Researcher: The target is an EthD family reductase from a Gammaproteobacteria bacterium: MLKVLVLVHRRPGLTHEEFTRGYRDEVGPAVAQNVPGVIRYAQNHHPQQRDGSDAPWDGVGELWLADLAAWQRVQEFAASPAGQAVVDLEAKYIDRSRMTILVCDEVVMKDDGAEMPRPPQPLPADSGGAGGTASGA

The starting nanobody, numbered sequentially along its chain, is: QVQLVESGGGLVQAGGSLRLSCAASGSSLSDYPVGWYRQAPGKQRDFLAVILINGVTKYADSVKGRFTISRDNAKNTAYLQMNSLKVEDTAVYYCAAGSPDEDYEVYWGQGTQVTVSS

Co-folded model of the target and the binder:
């Protein structure tokens, strides 16, 4: 199972509330409905550090994909006109110049609940970076 | 699988209007992003407009303000309203639907001819 993590910052000039509403209510449905090959999609809102202080990111998206071929199709979609419409929508709320995309090989260590996202897994050594125009899910 | 059939093309005077239809069968069109494209003789296929599943739209600069994409999920049909037509808009017009599933495919119609006369 491939996991893609998307670490996002709010667009400069937005309040946290404006970002949260746009990311949750506009970007979320657009990604969930239109991006091909996504088995599960979740957004992590209001991330905080262990001590309760604010994280450096305003949100963390998680995409579950079958394999690297599925990820390649997502990148092809992102370059397409339909994908660029999603990118335009993301850019209303997300500072895409500061977006970080991590492509991970998910290894499940414990699975007590099928409906819950699994814990993050160790990264493969020297795995390639994500494609340049991938969606900010 | 979805099958797409374009209609509504024909001959029209410059400055006129046409509405193209893209009727879908085999699947619900509401489950796909839908786009319109055109190809003039000797040219590459050009993007015109797309409508996402959630209703968000995007237009090519060359048609923005003149063309409007829409869909009617009850009729399983997408539309391209073309106003203020120019001779340069003469082309075969195609609709396309992108599959959002794991095997991502783009399904194309056969095309409909639009001819704009001066």
């Amino acid at each position: 199972m491939l996991k893609v993590l998307v670490l996002v910052h709010r667009r400069p000039g937005l309040t946290h509330e404006e970002f949260t509403r746009g990311y949750r209510d506009e970007v979320g449905p657009a990604v969930a409905q239109n991006v091909p090959g996504v088995i599960r999609y979740a957004q992590n809102h209001h991330p905080q550090q262990r001590d309760g202080s604010d994280a450096p990111w305003d949100g963390v998206g998680e995409l579950w994909l079958a394999d690297l071929a599925a990820w390649q199709r997502v990148q092809e979609f992102a370059a397409s006109p339909a994908g660029q419409a999603v990118v335009d929508l993301e850019a209303k709320y997300i500072d895409r110049s500061r977006m970080t995309i991590l492509v991970c090989d998910e290894v499940v260590m414990k699975d007590d609940g099928a409906e819950m996202p699994r814990p993050p897994q160790p990264l493969p050594a020297d795995s390639g970076g994500a494609g340049g125009t991938a969606s900010g899910a | 699988q979805v099958q797409l059939v374009e209609s509504g093309g024909g001959l029209v005077q410059a400055g006129g209007s046409l509405r193209l239809s893209c009727a879908a069968s085999g699947s619900s069109l509401s489950d796909y992003p839908v786009g319109w494209y055109r190809q003039a003789p000797g040219k590459q296929r050009d993007f015109l407009a797309v409508i996402l599943i959630n209703g968000v739209t995007k237009y090519a600069d060359s048609v923005k303000g003149r063309f409007t994409i829409s869909r009617d999920n009850a009729k399983n049909t997408a539309y391209l309203q073309m106003n203020s037509l120019k001779v340069e808009d003469t082309a075969v017009y195609y609709c396309a639907a992108g599959s959002p599933d794991e095997d991502y495919e783009v399904y194309w119609g056969q095309g409909t001819q639009v001819t704009v006369s001066s």

Modeller: All structures and binding outcomes here are predictions from modelled complexes, not measurements.

Researcher: What does E102A do in the binder's CDR3?

Modeller: It is predicted to bind better and becomes the reference. Glu102 makes a backbone hydrogen bond to the target's Arg73, while Ala102 only grazes Arg73 and Gly37. The glutamate appears dispensable, though these contacts don't explain the gain.

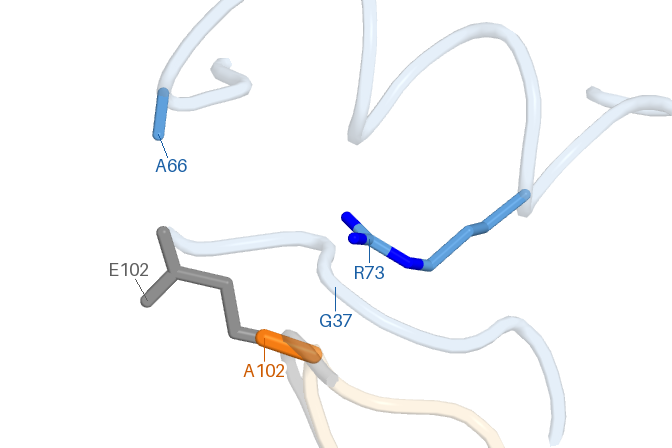
E102A with target Gly37, Ala66 and Arg73, showing the old side chain in gray, the new in orange and target residues in blue. Here and below, any dashes link polar atoms that lie close in one sampled model; a bond that most other predictions lack is treated as absent in the text.

Researcher: And L52V, in CDR2?

Modeller: Predicted affinity is lower, so leucine stays. Leu52 rests against the target's Asn34, Ala82 and Ala85, and the shorter valine misses Ala85. Binder Val56 picks up target Ala85 and Leu89, but other contacts go: binder Tyr37 with Pro81, Tyr104 with Arg73, and Pro100's backbone hydrogen bond with Gly37. Leucine's reach probably helps seat the whole binder.

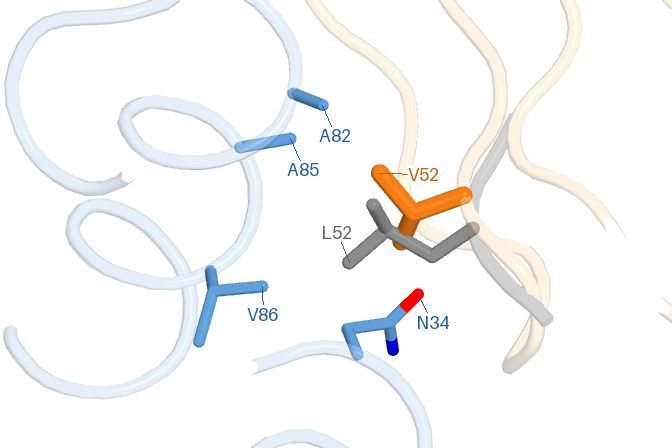
L52V beside target Asn34, Ala82, Ala85 and Val86.

Researcher: What about a larger residue there, L52Y?

Modeller: That variant is predicted to bind far more weakly. Leucine's three-way packing gives way to a complex that can't be modelled with confidence. The space may be too confined for a rigid ring.

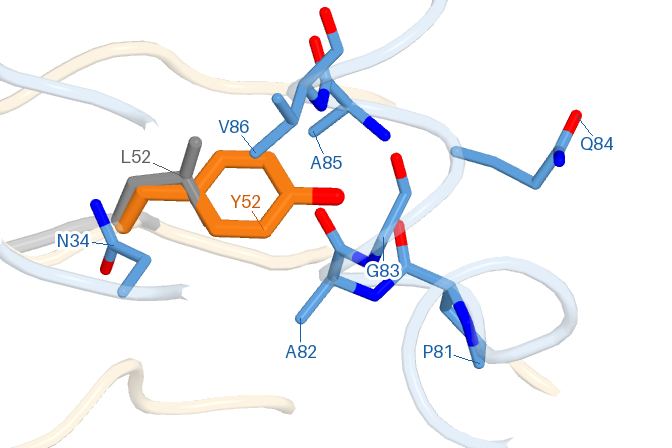
L52Y laid onto the reference pose, near target Asn34, Ala82, Ala85 and Val86.

Researcher: How does K58H fare, also in CDR2?

Modeller: The modelled interface deteriorates sharply. Histidine keeps lysine's packing on the target's Gln84 and Ala85, but the salt bridge to Asp88 becomes a hydrogen bond. Since histidine is shorter and mostly uncharged at neutral pH, this suggests that a long, positive side chain matters here.

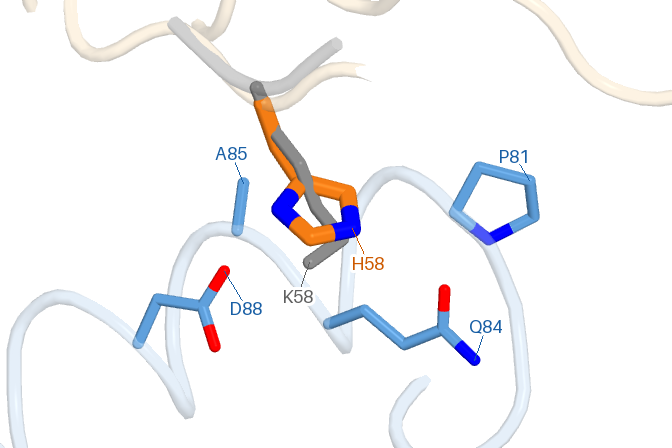
K58H with target Pro81, Gln84, Ala85 and Asp88.

Researcher: What happens with S99D in CDR3?

Modeller: It is predicted to bind worse. Ser99 only brushes the target's Pro36, whereas aspartate hydrogen-bonds to Ser80. However, the binder shifts, and its Pro100 loses the backbone hydrogen bond to target Gly37. The new bond apparently doesn't repay that rearrangement.

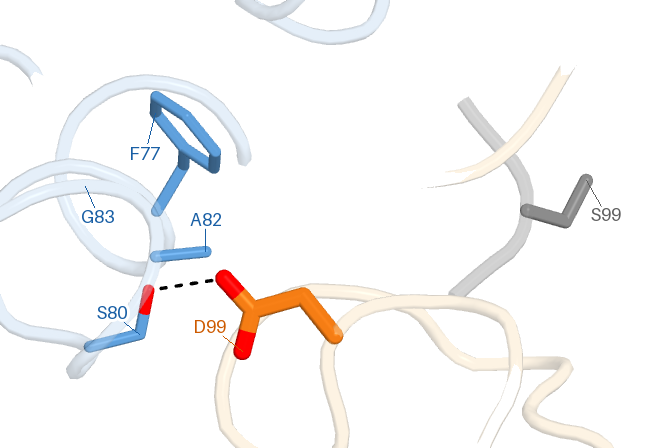
S99D near target Phe77, Ser80, Ala82 and Gly83, with the old binder laid onto the new pose.

Researcher: Back in CDR2, what does I53S do?

Modeller: Predicted affinity is much lower. Ile53 packs against the target's Gln33 and Asn34, with a backbone hydrogen bond to Asn34. Serine hydrogen-bonds to both but packs only on Gln33, and binder Tyr37 loses target Pro81. Even beside these polar residues, nonpolar packing seems worth more than extra hydrogen bonding.

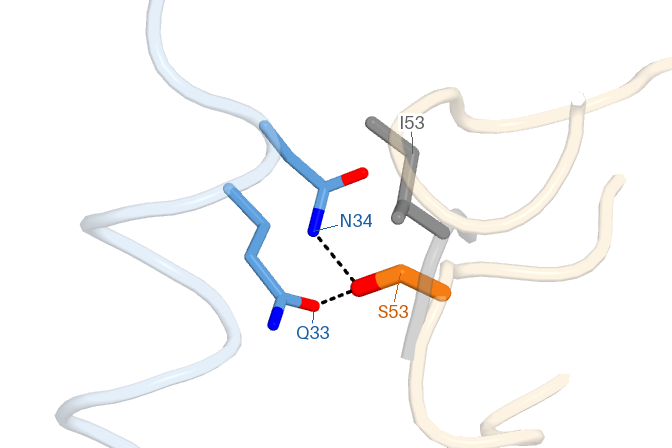
I53S with target Gln33 and Asn34.

Researcher: And I53Y?

Modeller: It is predicted to bind far worse. No reliable pose emerges to compare with isoleucine's hold on target Gln33 and Asn34. Taken with serine, this suggests that shape matters as well as bulk.

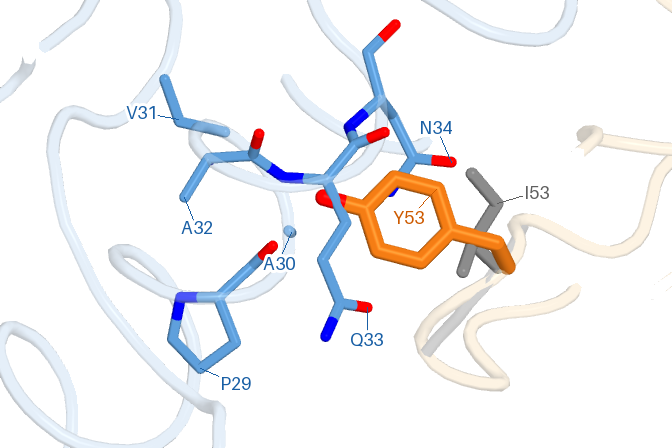
I53Y laid onto the reference pose, alongside target residues Pro29 to Asn34.

Researcher: What is the effect of V50A, in the same loop?

Modeller: The modelled interface deteriorates greatly. Val50 sits against the target's Ala82, which alanine scarcely reaches. With such a small target side chain, the binder probably has to supply the volume that closes the gap.

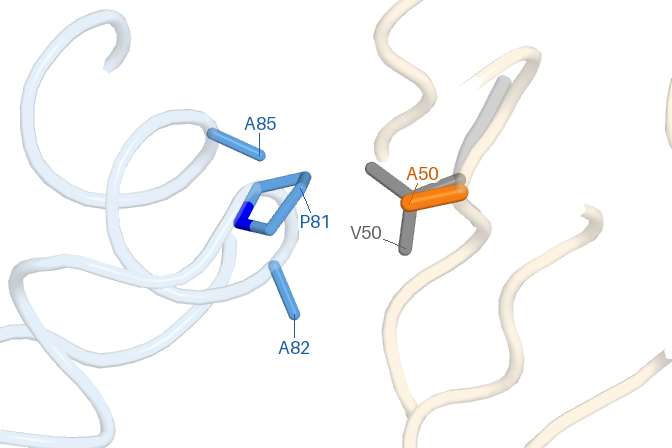
V50A facing target Pro81, Ala82 and Ala85.

Researcher: How about I53W?

Modeller: Tryptophan is predicted to bind much more weakly, and its placement is too uncertain to assign contacts. As with tyrosine, a broad, flat ring seems a poor substitute for the compact isoleucine against target Gln33 and Asn34.

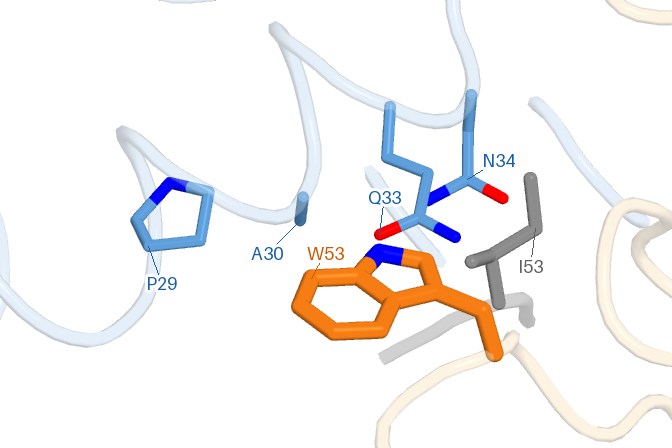
I53W near target Pro29, Ala30, Gln33 and Asn34.

Researcher: In CDR3, what comes of D103W?

Modeller: Predicted affinity is far lower. Asp103 makes only glancing contact with the target's Arg73, yet tryptophan leaves no trustworthy pose. That slight contact doesn't explain the loss, though added bulk or the missing charge might disturb the loop.

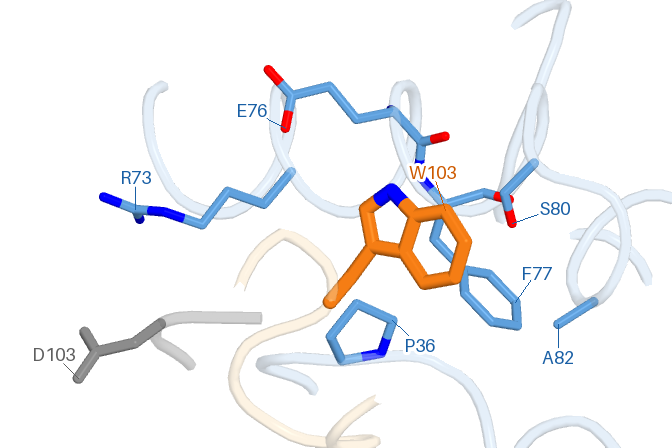
D103W laid onto the reference pose, near target Pro36, Arg73, Glu76 and Phe77.

Researcher: And G98Q, earlier in that loop?

Modeller: The modelled interface improves, and the reference becomes E102A+G98Q. Gly98 has no consistent contact with the target, whereas glutamine packs against Phe77. Its methylene groups may cover part of the ring, and replacing glycine may also steady the loop.

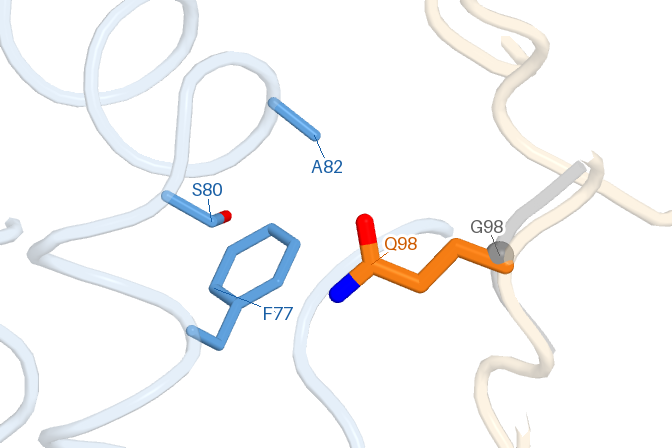
G98Q with target Phe77, Ser80 and Ala82.

Researcher: What does L52H do in CDR2?

Modeller: It is predicted to bind much worse. In this reference Leu52 touches the target's Val86 as well as Asn34, Ala82 and Ala85, while histidine yields no dependable pose. A polar ring is probably ill suited to this largely nonpolar patch.

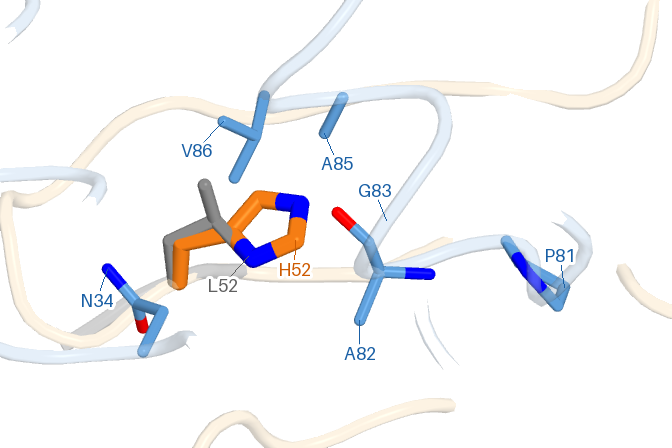
L52H laid onto the reference pose, near target Asn34, Ala82, Ala85 and Val86.

Researcher: What about N54D, two residues along?

Modeller: Predicted affinity is about the same, so asparagine stays. The similarly shaped aspartate keeps the packing on the target's Ala30 and the hydrogen bond to Asn34, but lacks the backbone hydrogen bond to Gln33. Neither that loss nor the added charge seems to matter much overall.

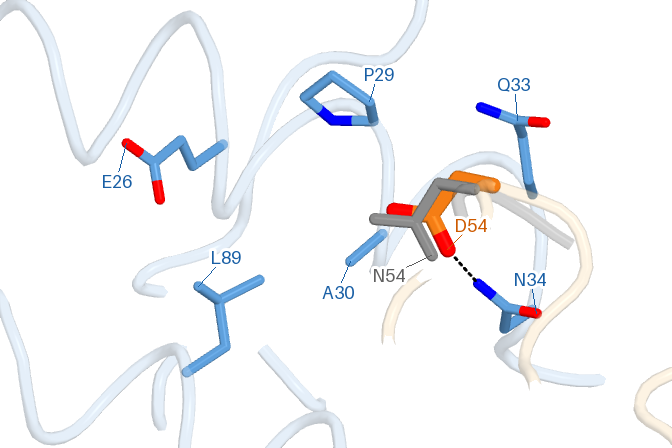
N54D with target residues including Ala30, Gln33 and Asn34.

Researcher: And L52F, with a nonpolar ring?

Modeller: This variant is predicted to bind far more weakly. No convincing pose replaces leucine's fit among target Asn34, Ala82, Ala85 and Val86. Phenylalanine, tyrosine and histidine differ in polarity but fare alike, which points to ring shape as the shared problem.

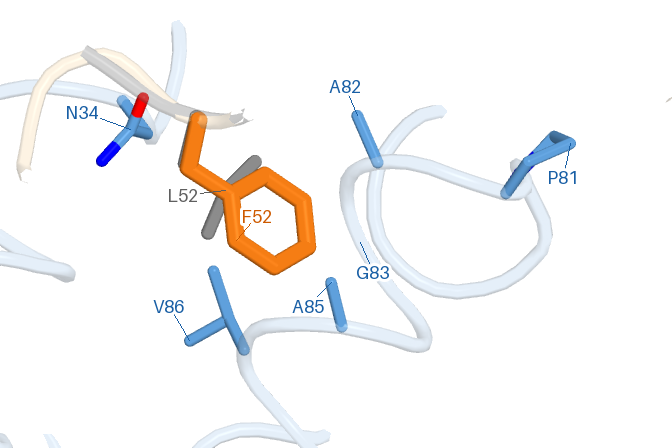
L52F laid onto the reference pose, near target Asn34, Ala82, Ala85 and Val86.

Researcher: How does P100T fare in CDR3?

Modeller: It is predicted to bind more tightly and is carried into the reference. Threonine keeps proline's backbone-to-backbone hydrogen bond with the target's Gly37 and adds packing against Asn34. The gain plausibly comes from adding a contact while preserving that anchor.

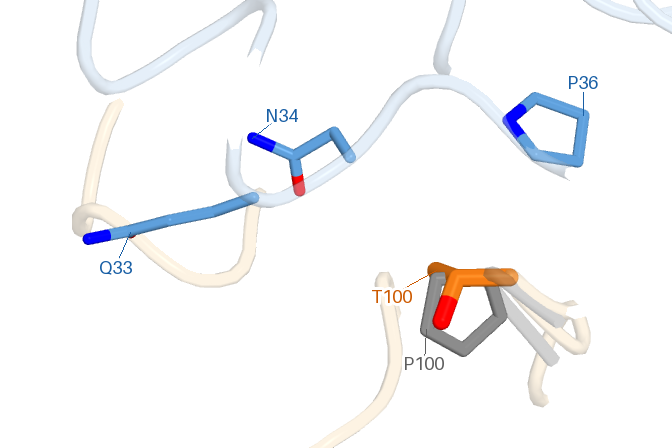
P100T with target Gln33, Asn34 and Pro36.

Researcher: What does V106I do, further along CDR3?

Modeller: Predicted affinity is essentially unchanged, and valine stays. Neither side chain makes lasting contact with the target, so the extra carbon presumably has nothing to offer the interface.

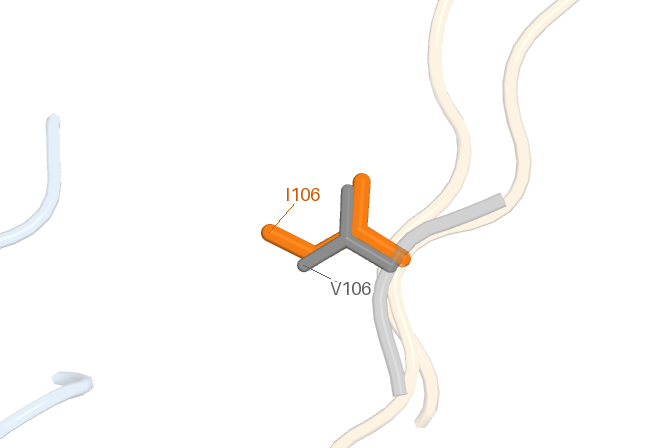
V106I, with no target residue close enough to be drawn.

Researcher: Which design is best overall?

Modeller: E102A+G98Q+P100T, which has a confidently modelled interface and is predicted to bind far better than the start. Gln98's packing on target Phe77 is no longer evident in this model, so its role remains uncertain. The sequence is: QVQLVESGGGLVQAGGSLRLSCAASGSSLSDYPVGWYRQAPGKQRDFLAVILINGVTKYADSVKGRFTISRDNAKNTAYLQMNSLKVEDTAVYYCAAQSTDADYEVYWGQGTQVTVSS

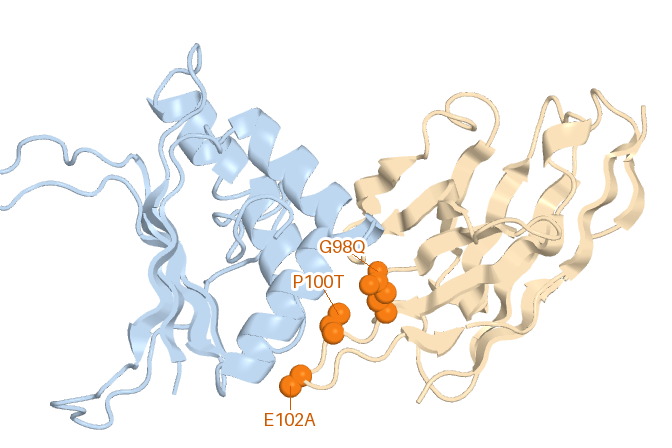
The final complex, with the target in pale blue, the binder in pale orange and the side chains that differ from the start as orange spheres.

Researcher: What does this target want from a binder?

Modeller: The predictions favor closely fitting aliphatic side chains in CDR2: Val50 against target Ala82, Leu52 between Asn34, Ala82 and Ala85, and Ile53 against Gln33 and Asn34. They also favor a positive Lys58 paired with target Asp88, while binder position 54 accepts asparagine or aspartate hydrogen-bonding to Asn34. The framework's Tyr37 and Phe47 cover target Pro81, and CDR3's Tyr104 lies on Pro36, Arg73, Glu76 and Phe77, though no variant tests those three aromatics.

The predicted gains lie in CDR3, with glutamine at 98, alanine at 102 and a threonine at 100 that keeps the backbone bond to target Gly37. The predictions argue against shrinking binder positions 50, 52 or 53, and against rings at 52 or 53, histidine at 58, aspartate at 99 and tryptophan at 103. A new hydrogen bond appears to be a poor trade when it costs packing, a salt bridge or a backbone anchor.